A nanobody against bacterial glyoxalase

The binder covers a surface of bacterial glyoxalase formed by loops, neighbouring strands and a short stretch of helix, where aromatic side chains lie alongside serines and aspartates.

Target sequence: MAAILGLGGLFIKSEDPAAMGAWYKQVLGIDWGEYGAIFPHPDRGFTLISGFKHTSHYFDPSPLPVMLNLIVDDLDGMLDRVKAAGVEPLGRDDSDPNGRFGWLIDPWGLKIELWQPPAPAG

Starting nanobody (VHH) sequence: QLQLVESGGGLVQAGGSLRLSCTASGSLAFMGWFRQGPGKEREFVASINGILGEIYYVDSVKGRFTISRDNAKNTLYLQMNSLKSEDTAVYYCAATPGPHIGGAEHWGKGTRVTVSS

Predicted structure:
């Protein structure tokens, strides 16, 4: 039987893909090379595709029907980098049981959720 | 629409036990219990990640409360033992498609727990 084995990539249209890559590299520190951002598949964990109702406000103020969740090792450090690059975060939440969260919008209107998962339980 | 209905609240003497249930009309991977005491802000109590089975508790309930989930019944449970007067609150169930459960847009109406001395 044929099967889907996992997520192979996310591809975004832009008027200027080079400028998009440069922004992500400058603002988020993503290693955006000639082929884009490549994140090695981890030994453990998961990548989640999930649906929000189209009436959800969770992606506000983005008008797009998608939100990008990026895992970070250190939310404080990442948000400092974002601010140093001249970008004002939309907000943060450090009190959630599933970790720490921060939000921003890229110049193309895509909401980005930065997620620092909690340390593994012992 | 996802609906969450809490039950199992009531009046109990300190040291007693209660079991809260939250029946959901559908399944979402991230679910949890929150509570709001008199004059206080809503606070996290316990959560479960249905994908990896990760469970978290606020420190004040560790060792006394146990969260569990019955996927066949779409039901989330909170077993509360050794109840204290400071556990008096309205308890809410929340669920969300993503990992940020505190930002959930689906909450139950709550079930009241009162712990008397």
């Amino acid at each position: 039987m044929a099967a889907i084995l996992g997520l192979g990539g996310l591809f975004i249209k832009s008027e200027d893909p080079a400028a998009m890559g440069a922004w992500y590299k400058q603002v988020l520190g993503i290693d955006w090379g000639e082929y884009g951002a490549i994140f090695p598949h981890p030994d453990r964990g998961f990548t989640l595709i999930s649906g929000f109702k189209h009436t959800s406000h969770y992606f506000d103020p983005s008008p797009l029907p998608v939100m990008l969740n990026l895992i970070v090792d250190d939310l404080d450090g990442m948000l400092d980098r974002v601010k140093a690059a001249g970008v004002e975060p939309l907000g943060r939440d450090d009190s959630d049981p599933n970790g720490r969260f921060g939000w921003l919008i890229d110049p193309w209107g895509l909401k980005i959720e930065l997620w620092q998962p909690p340390a593994p339980a012992g | 629409q996802l609906q969450l209905v809490e039950s199992g609240g009531g009046l109990v003497q300190a040291g007693g036990s209660l079991r809260l249930s939250c029946t959901a009309s559908g399944s979402l991977a991230f679910m949890g219990w929150f509570r709001q005491g008199p004059g206080k802000e809503r606070e996290f109590v316990a959560s479960i990640n249905g994908i990896l089975g990760e469970i978290y508790y606020v420190d004040s309930v560790k060792g006394r409360f146990t969260i569990s989930r019955d996927n066949a019944k779409n039901t989330l449970y909170l077993q509360m033992n050794s109840l204290k007067s400071e556990d008096t609150a309205v308890y809410y169930c929340a669920a969300t498609p993503g990992p940020h459960i505190g930002g959930a847009e689906h909450w139950g109406k709550g079930t009241r727990v009162t712990v008397s001395s």

Residues are numbered sequentially along each chain, not by an antibody scheme. All structures and outcomes here are computed predictions, untested by experiment. Each step makes its replacements in the running best, which at first is the starting nanobody.

1. What does A29P/G102R do, given that binder Ala29 has no steady target contact and Gly102 hydrogen-bonds through its backbone to target Asp96? The pair is expected to enhance affinity and is carried forward. Arg102 keeps the backbone bond, forms a salt bridge with target Asp93, hydrogen-bonds to Ser95 and lies against Ser95 and Asp96. Binder Pro29 only grazes target Ser50. A positive side chain plausibly suits this acidic patch, though either replacement may contribute.

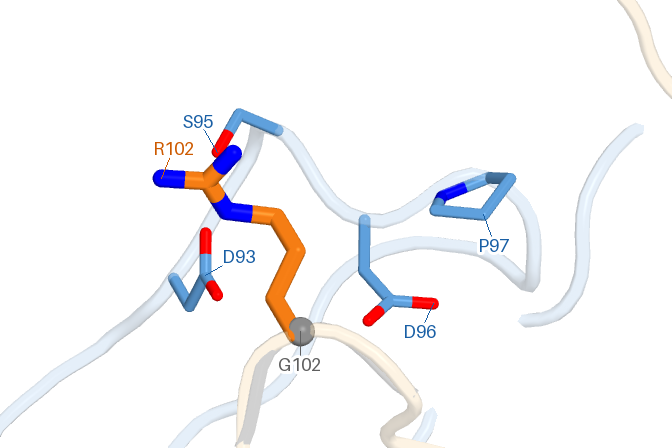
G102R beside target Asp93, Ser95 and Asp96, with the old side chain gray, the new one orange and target residues blue. Throughout, dashed lines are the polar contacts of just the one model drawn; the discussion ignores those that don't recur across predictions.

2. Binder Ile51 rests on target Phe46 and Leu48, while binder Ile101 touches target Pro97 and bonds through its backbone to Asp96. How does I51L/I101L fare? Predicted affinity rises, making this the running best. Leu101 keeps the same contacts, Leu51 merely brushes target Leu48, and binder Phe30 gains contact with target Phe46. The hydrophobic side chains may settle together better, but the contacts give no clear explanation.

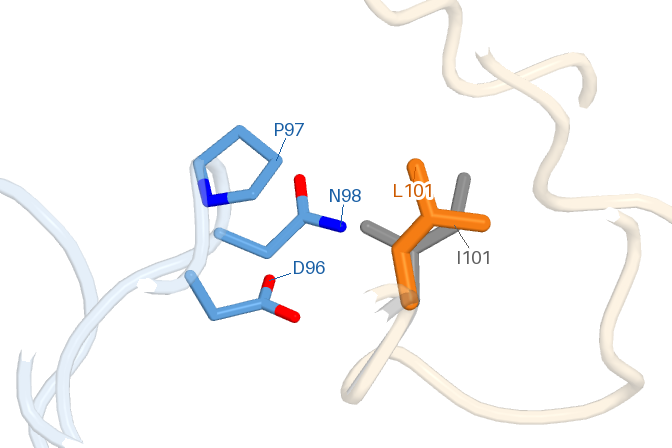
I101L beside target Asp96, Pro97 and Asn98.

3. What follows from N49I/H100L? Binder Asn49 skims target Phe46, while binder His100 nestles among target Tyr58, Asp93, Asp96, Phe101 and Trp103, hydrogen-bonding to Tyr58 and Asp93. The step is expected to reduce affinity greatly and is dropped. Leu100 fills the same pocket without the hydrogen bonds, and Ile49 meets target Asn98. Binder Tyr56 loses target Pro97, and binder Glu105 loses its bond to target Tyr58. The pocket probably needs polar groups as well as bulk.

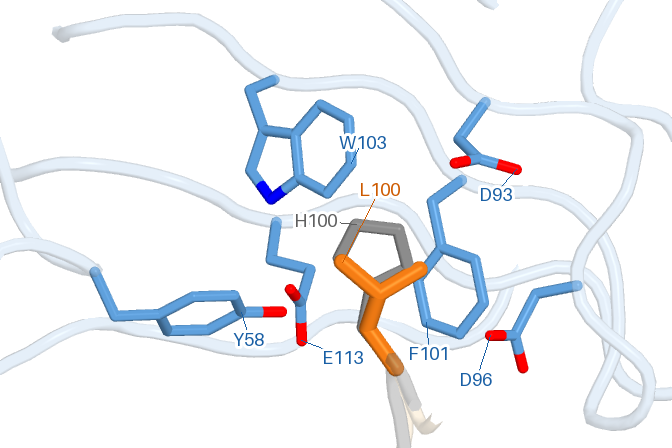
H100L among target Tyr58, Asp93, Asp96, Phe101 and Trp103.

4. Binder Tyr56 lies against target Pro97 and Pro118, and binder Gly98 lightly touches target Leu48 and Phe52. What is the effect of Y56F/G98Y? It is expected to reduce affinity, so the running best stands. Phe56 retains both prolines, Tyr98 reaches target Phe52 and Tyr58, and binder Pro99 gains target Phe46. However, binder Pro97, His100 and Leu101 lose their packing against target Gly51, Tyr58 and Pro97, respectively. A large ring replacing glycine may distort the loop, and the missing hydroxyl at 56 could also matter.

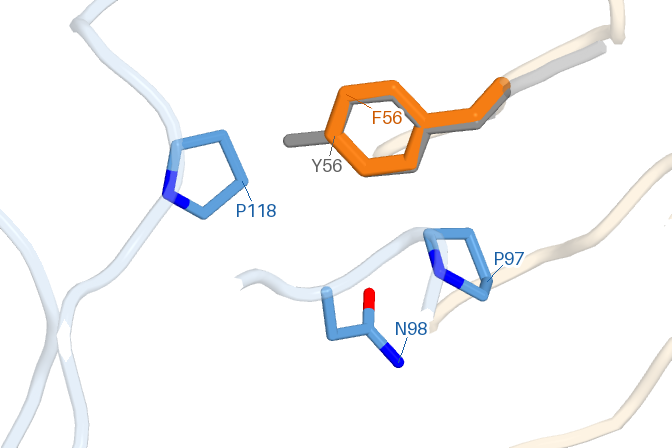
Y56F beside target Pro97, Asn98 and Pro118.

5. What happens with L51I/I55T, when binder Leu51 hardly reaches target Leu48 and binder Ile55 has no lasting contact? Affinity is expected to stay about the same, and neither replacement is kept. Ile51 again rests on target Phe46 and Leu48, while Thr55 makes no steady contact. Restored packing evidently need not bring a predicted gain.

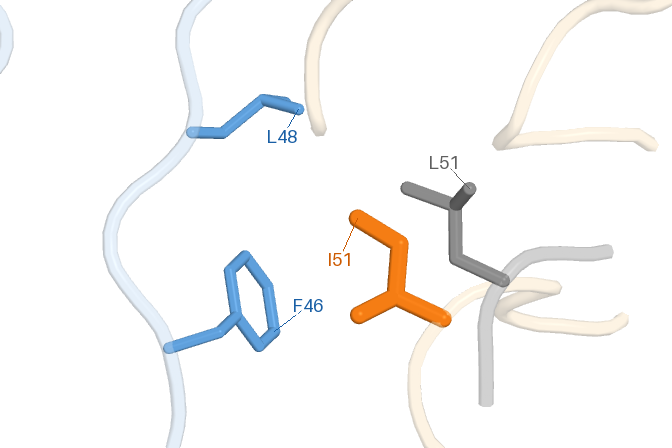
L51I beside target Phe46 and Leu48.

6. Binder Ser47 touches target Pro97, and binder Glu105 hydrogen-bonds to target Ser56 and the backbone of His57 and Tyr58. Where does S47D/E105D lead? Modelled affinity falls, and the pair is set aside. Asp47 keeps the proline contact and adds a hydrogen bond to target Asn98, but Asp105 holds only target Ser56. Aspartate is probably too short to reach the helix backbone, though a charge at 47 may carry its own cost.

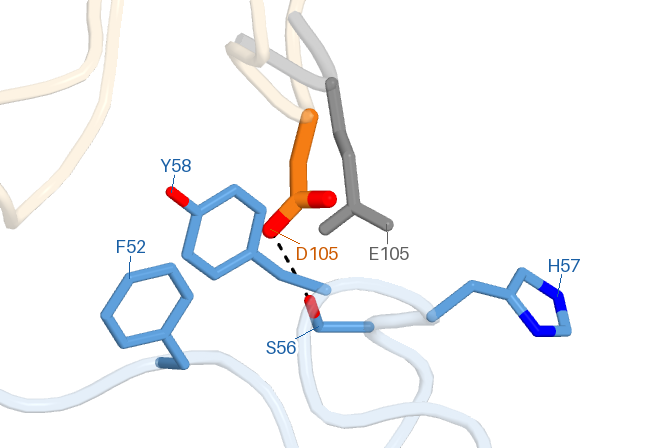
E105D beside target Ser56, His57 and Tyr58.

7. How does F30Y/S47I turn out, with binder Phe30 lying on target Phe46 and Leu48, and binder Ser47 on target Pro97? It is expected to reduce affinity and is not retained. Tyr30 trades its hydrophobic partners for target Asn98. Ile47 still meets target Pro97, but binder Tyr56 and Leu101 no longer do. The added hydroxyl may suit the greasy patch poorly, and the branched isoleucine may crowd its neighbours.

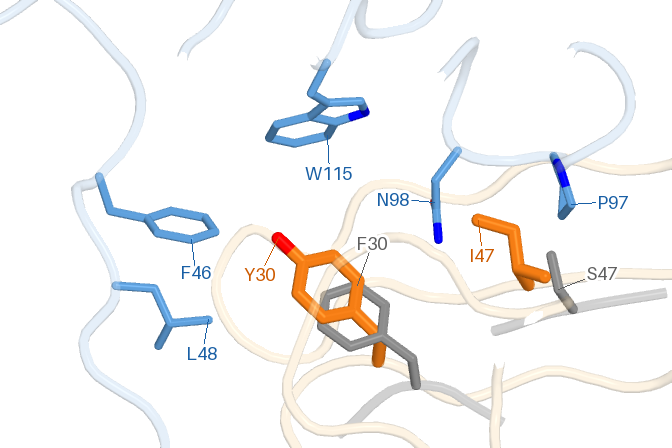
F30Y/S47I with target Phe46, Leu48, Pro97 and Asn98.

8. Binder Glu54 just brushes target Phe46, while binder Glu105 bonds to target Ser56, His57 and Tyr58. What comes of E54L/E105L? A large reduction in affinity is expected, leaving the running best unchanged. Leu54 has no steady contact, and Leu105 leans on target Ser56 without any hydrogen bonds. Losing those bonds is the likelier cause, since a hydrocarbon side chain cannot accept them as a carboxylate does.

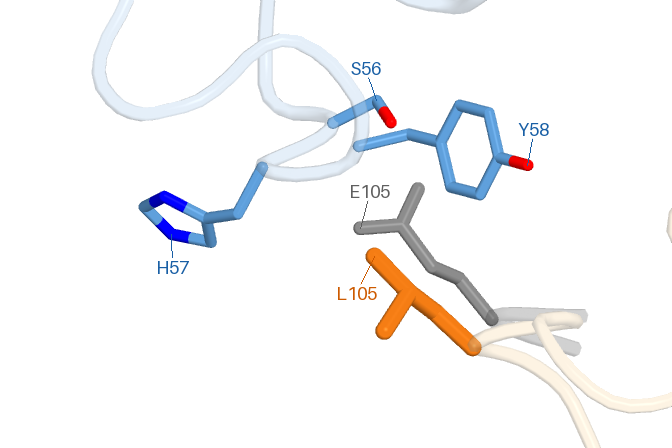
E105L beside target Ser56, His57 and Tyr58.

9. What about S47K/P99L? Binder Ser47 contacts target Pro97, while binder Pro99 sits on target Phe101 and Trp115 and bonds through its backbone to Asn98. The pair is expected to reduce affinity and is discarded. Lys47 adds packing and a hydrogen bond with target Asn98, and Leu99 adds target Phe46 and Leu48. Yet binder Tyr56 loses target Pro97, and binder Arg102 loses its salt bridge. The larger side chains may win their contacts by shifting others out of place.

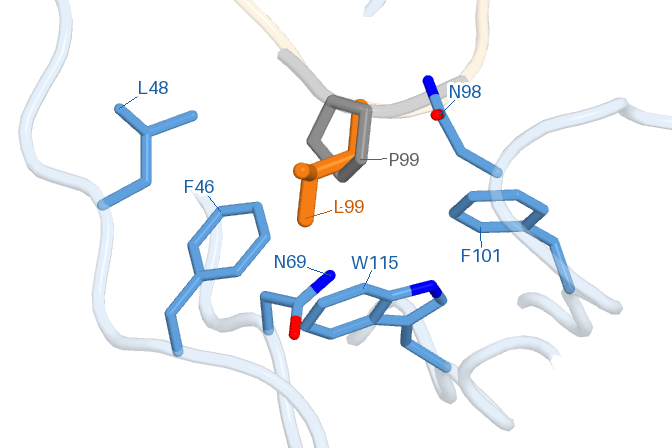
P99L among target Phe46, Leu48, Asn98, Phe101 and Trp115.

10. Binder Phe30 covers target Phe46 and Leu48, and binder Tyr56 spans target Pro97 and Pro118. How does F30L/Y56F compare? Predicted affinity is lower, so both original residues stay. Leu30 only grazes target Asn98, Phe56 keeps just target Pro97, and the salt bridge from binder Arg102 disappears. Leucine may be too small for the hydrophobic patch, although the two effects cannot be separated.

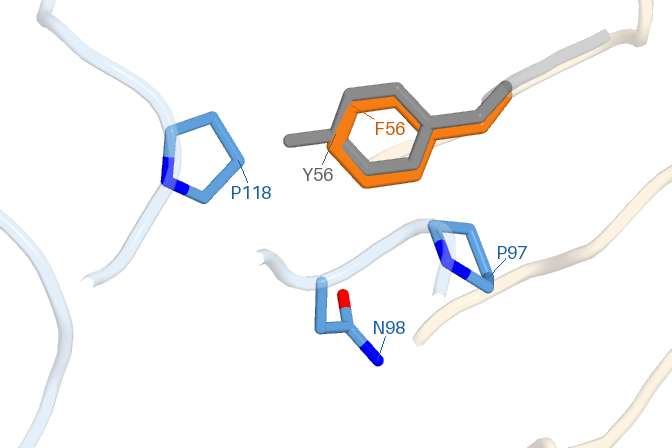
Y56F near target Pro97, Asn98 and Pro118.

11. What results from L51I/L52D, where binder Leu51 skims target Leu48 and binder Leu52 rests on target Phe46? This step is expected to enhance affinity and becomes the running best. Ile51 regains target Phe46 and Leu48, and Asp52 stays against Phe46. Because L51I brought no evident gain alongside I55T, Asp52 or the combination seems responsible. The contacts do not explain why aspartate would help.

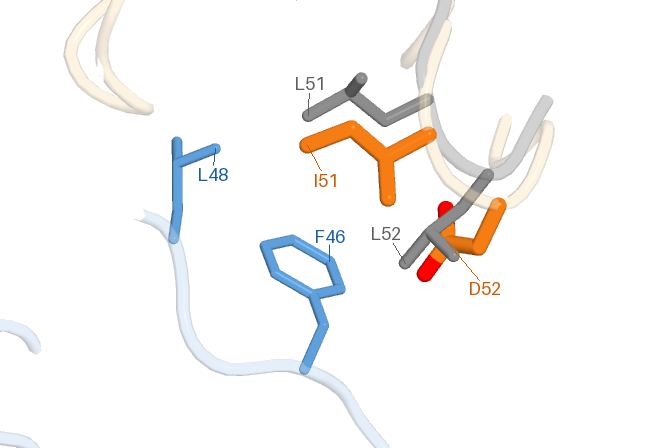
L51I/L52D beside target Phe46 and Leu48.

12. Binder Pro29 lightly touches target Ser50, and binder His100 occupies its pocket, bonded to target Tyr58 and Asp93. What does P29S/H100V bring? It is expected to reduce affinity sharply and is dropped. Ser29 has no steady contact, and Val100 touches only target Tyr58 and Phe101. Binder Arg102 loses its salt bridge, and binder Glu105 its bond to target Tyr58. Valine probably offers too little reach and polarity for this pocket.

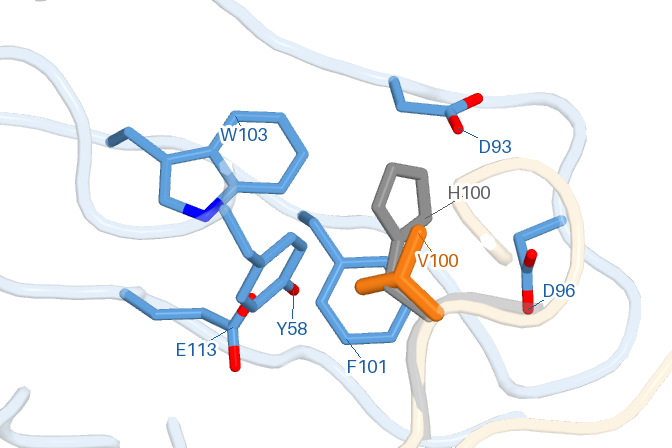
H100V among target Tyr58, Asp93, Asp96, Phe101 and Trp103.

13. With binder Asp52 against target Phe46 and binder His100 in the same pocket, how does D52G/H100R fare? Expected affinity declines, and the running best stays. Gly52 scarcely reaches target Phe46. Arg100 keeps the pocket's packing and forms a salt bridge with target Asp93, but lacks the hydrogen bond to Tyr58. Arginine may be only a partial substitute for histidine, though removing the side chain at 52 could also account for the decline.

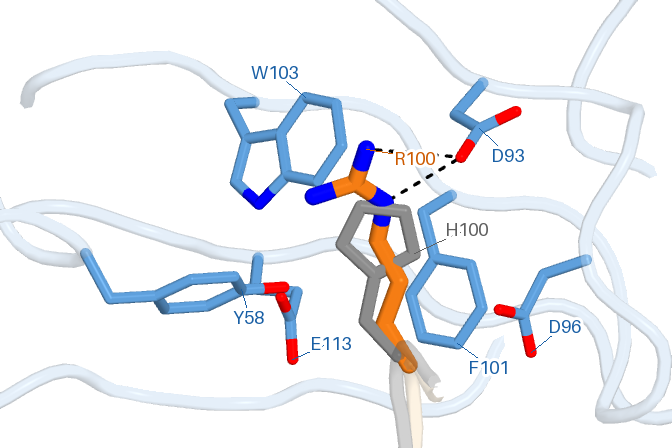
H100R among target Tyr58, Asp93, Asp96, Phe101 and Trp103.

14. Binder Pro97 lies on target Gly51 and Phe52 with a backbone bond to Ser50, and binder Pro99 lies on target Phe101 and Trp115. What follows P97T/P99L? The pair is expected to reduce affinity greatly and is not kept. Thr97 bonds to target Ser50 and Gly51 but loses the packing, while Leu99 adds target Phe46 and Leu48. Binder Phe30, Asp52 and Glu105 lose target Leu48, Phe46 and His57, respectively. The rigid prolines probably hold the loop in a shape that fits.

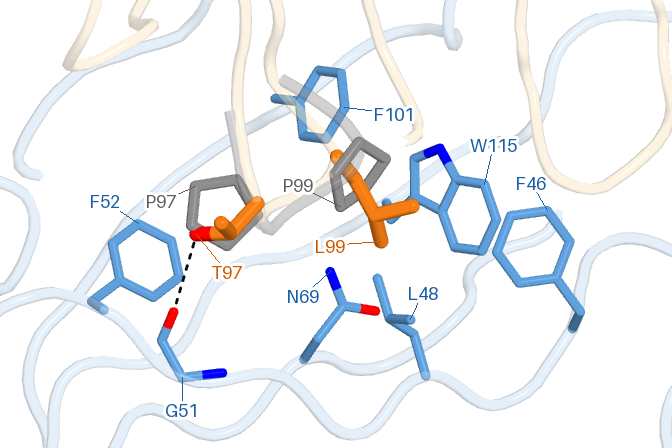
P97T/P99L with target Phe46, Leu48, Gly51, Phe52, Phe101 and Trp115.

15. What does P97I/L101A do, when binder Pro97 contacts target Ser50, Gly51 and Phe52, and binder Leu101 contacts target Asp96 and Pro97? Modelled affinity drops steeply, so the pair is set aside. Ala101 preserves its position's contacts, whereas Ile97 touches target Ser50 and Phe52 without the backbone bond. Binder Phe30 loses target Leu48, and binder Asp52 loses target Phe46. This again suggests a shaping role for the proline, without isolating it.

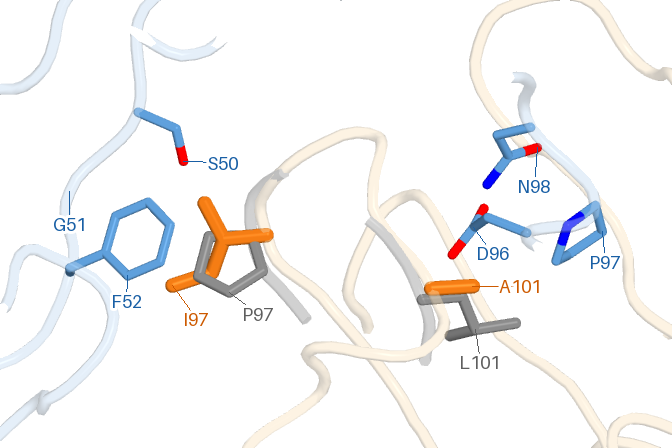
P97I/L101A with target Ser50, Gly51, Phe52, Asp96 and Pro97.

16. Binder Phe30 now touches target Phe46, Leu48 and Asn98, and binder Arg102 engages target Asp93, Ser95 and Asp96. How does F30A/R102N turn out? It is expected to reduce affinity and is discarded. Ala30 only brushes target Asn98, and binder Asn49 gains packing against target Phe46. Asn102 hydrogen-bonds to the arginine's former partners but forms no salt bridge. Either the missing ring or the missing charge could be responsible.

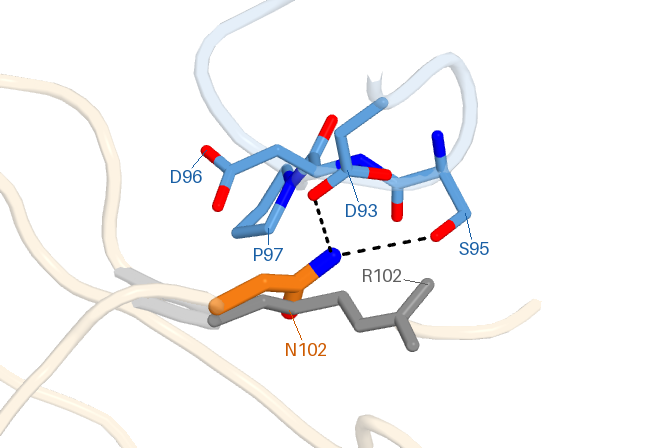
R102N beside target Asp93, Ser95 and Asp96.

17. What of P29Q/R102N, with binder Pro29 grazing target Ser50 and binder Arg102 salt-bridged to target Asp93? Little change in affinity is expected, and the running best is retained. Gln29 has no steady contact, while Asn102 again bonds to target Asp93, Ser95 and Asp96. Neutral hydrogen bonds thus seem able to replace the salt bridge, which points to F30A as the likelier cost in step 16.

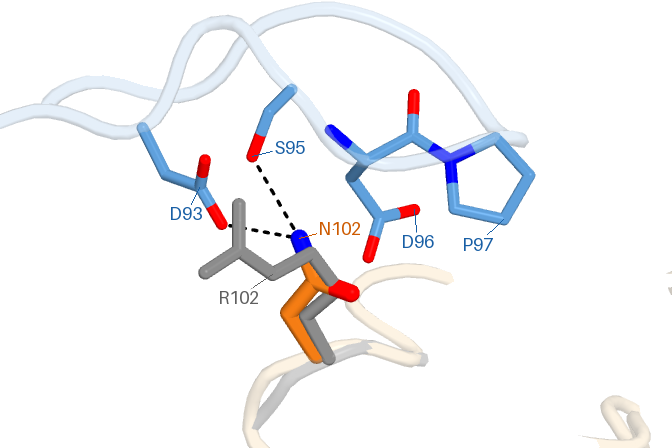
R102N near target Asp93, Ser95, Asp96 and Pro97.

18. Binder Tyr56 rests on target Pro97 and Pro118, and binder Glu105 bonds to target Ser56, His57 and Tyr58. What is the effect of Y56W/E105L? It is expected to reduce affinity by a wide margin and is dropped. Trp56 keeps both proline contacts, but Leu105 merely touches target Ser56. As in step 8, the lost glutamate hydrogen bonds are the probable cause.

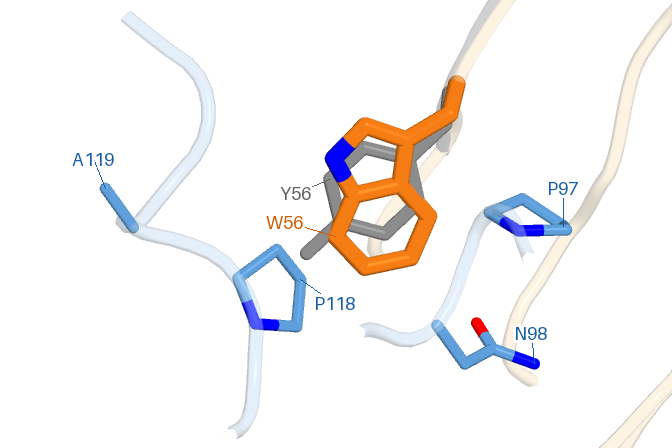
Y56W beside target Pro97, Asn98, Pro118 and Ala119.

The best design overall comes from step 11. It carries A29P/L52D/I101L/G102R, with position 51 back at isoleucine, and is expected to have much higher affinity than the starting nanobody. Its interface is predicted with confidence.

Final sequence: QLQLVESGGGLVQAGGSLRLSCTASGSLPFMGWFRQGPGKEREFVASINGIDGEIYYVDSVKGRFTISRDNAKNTLYLQMNSLKSEDTAVYYCAATPGPHLRGAEHWGKGTRVTVSS

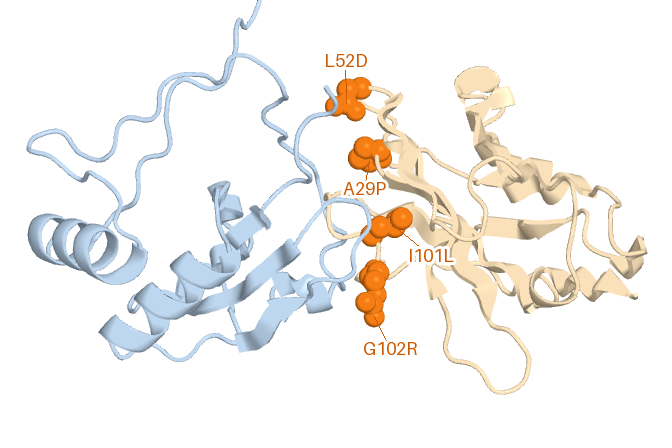
The whole final complex, with the target pale blue, the binder pale orange and the side chains that differ from the start shown as orange spheres.

The predictions favor an interface carried mainly by binder positions 97 to 105. Prolines suit 97 and 99, where they meet target aromatic rings and probably brace the loop. Histidine suits 100, filling an aromatic and acidic pocket while bonding to target Tyr58 and Asp93. Leucine fits at 101, and 102 favors a hydrogen-bond donor for target Asp93 and Ser95, with arginine and asparagine appearing comparable. At 105, glutamate has the reach to bond to the target's helix backbone.

Around this loop, the predictions favor binder Phe30 against target Phe46 and Leu48, with binder Ile51 and Asp52 alongside, and the binder's small Ser47 and aromatic Tyr56 against target Pro97. Since all replacements come in pairs, these individual preferences remain inferences. The changes to avoid appear to be aliphatic side chains at 100 or 105, a shorter acid at 105, loss of the proline at 97 or 99, replacement of Phe30, and added bulk at 47 or 98, even where it creates new contacts.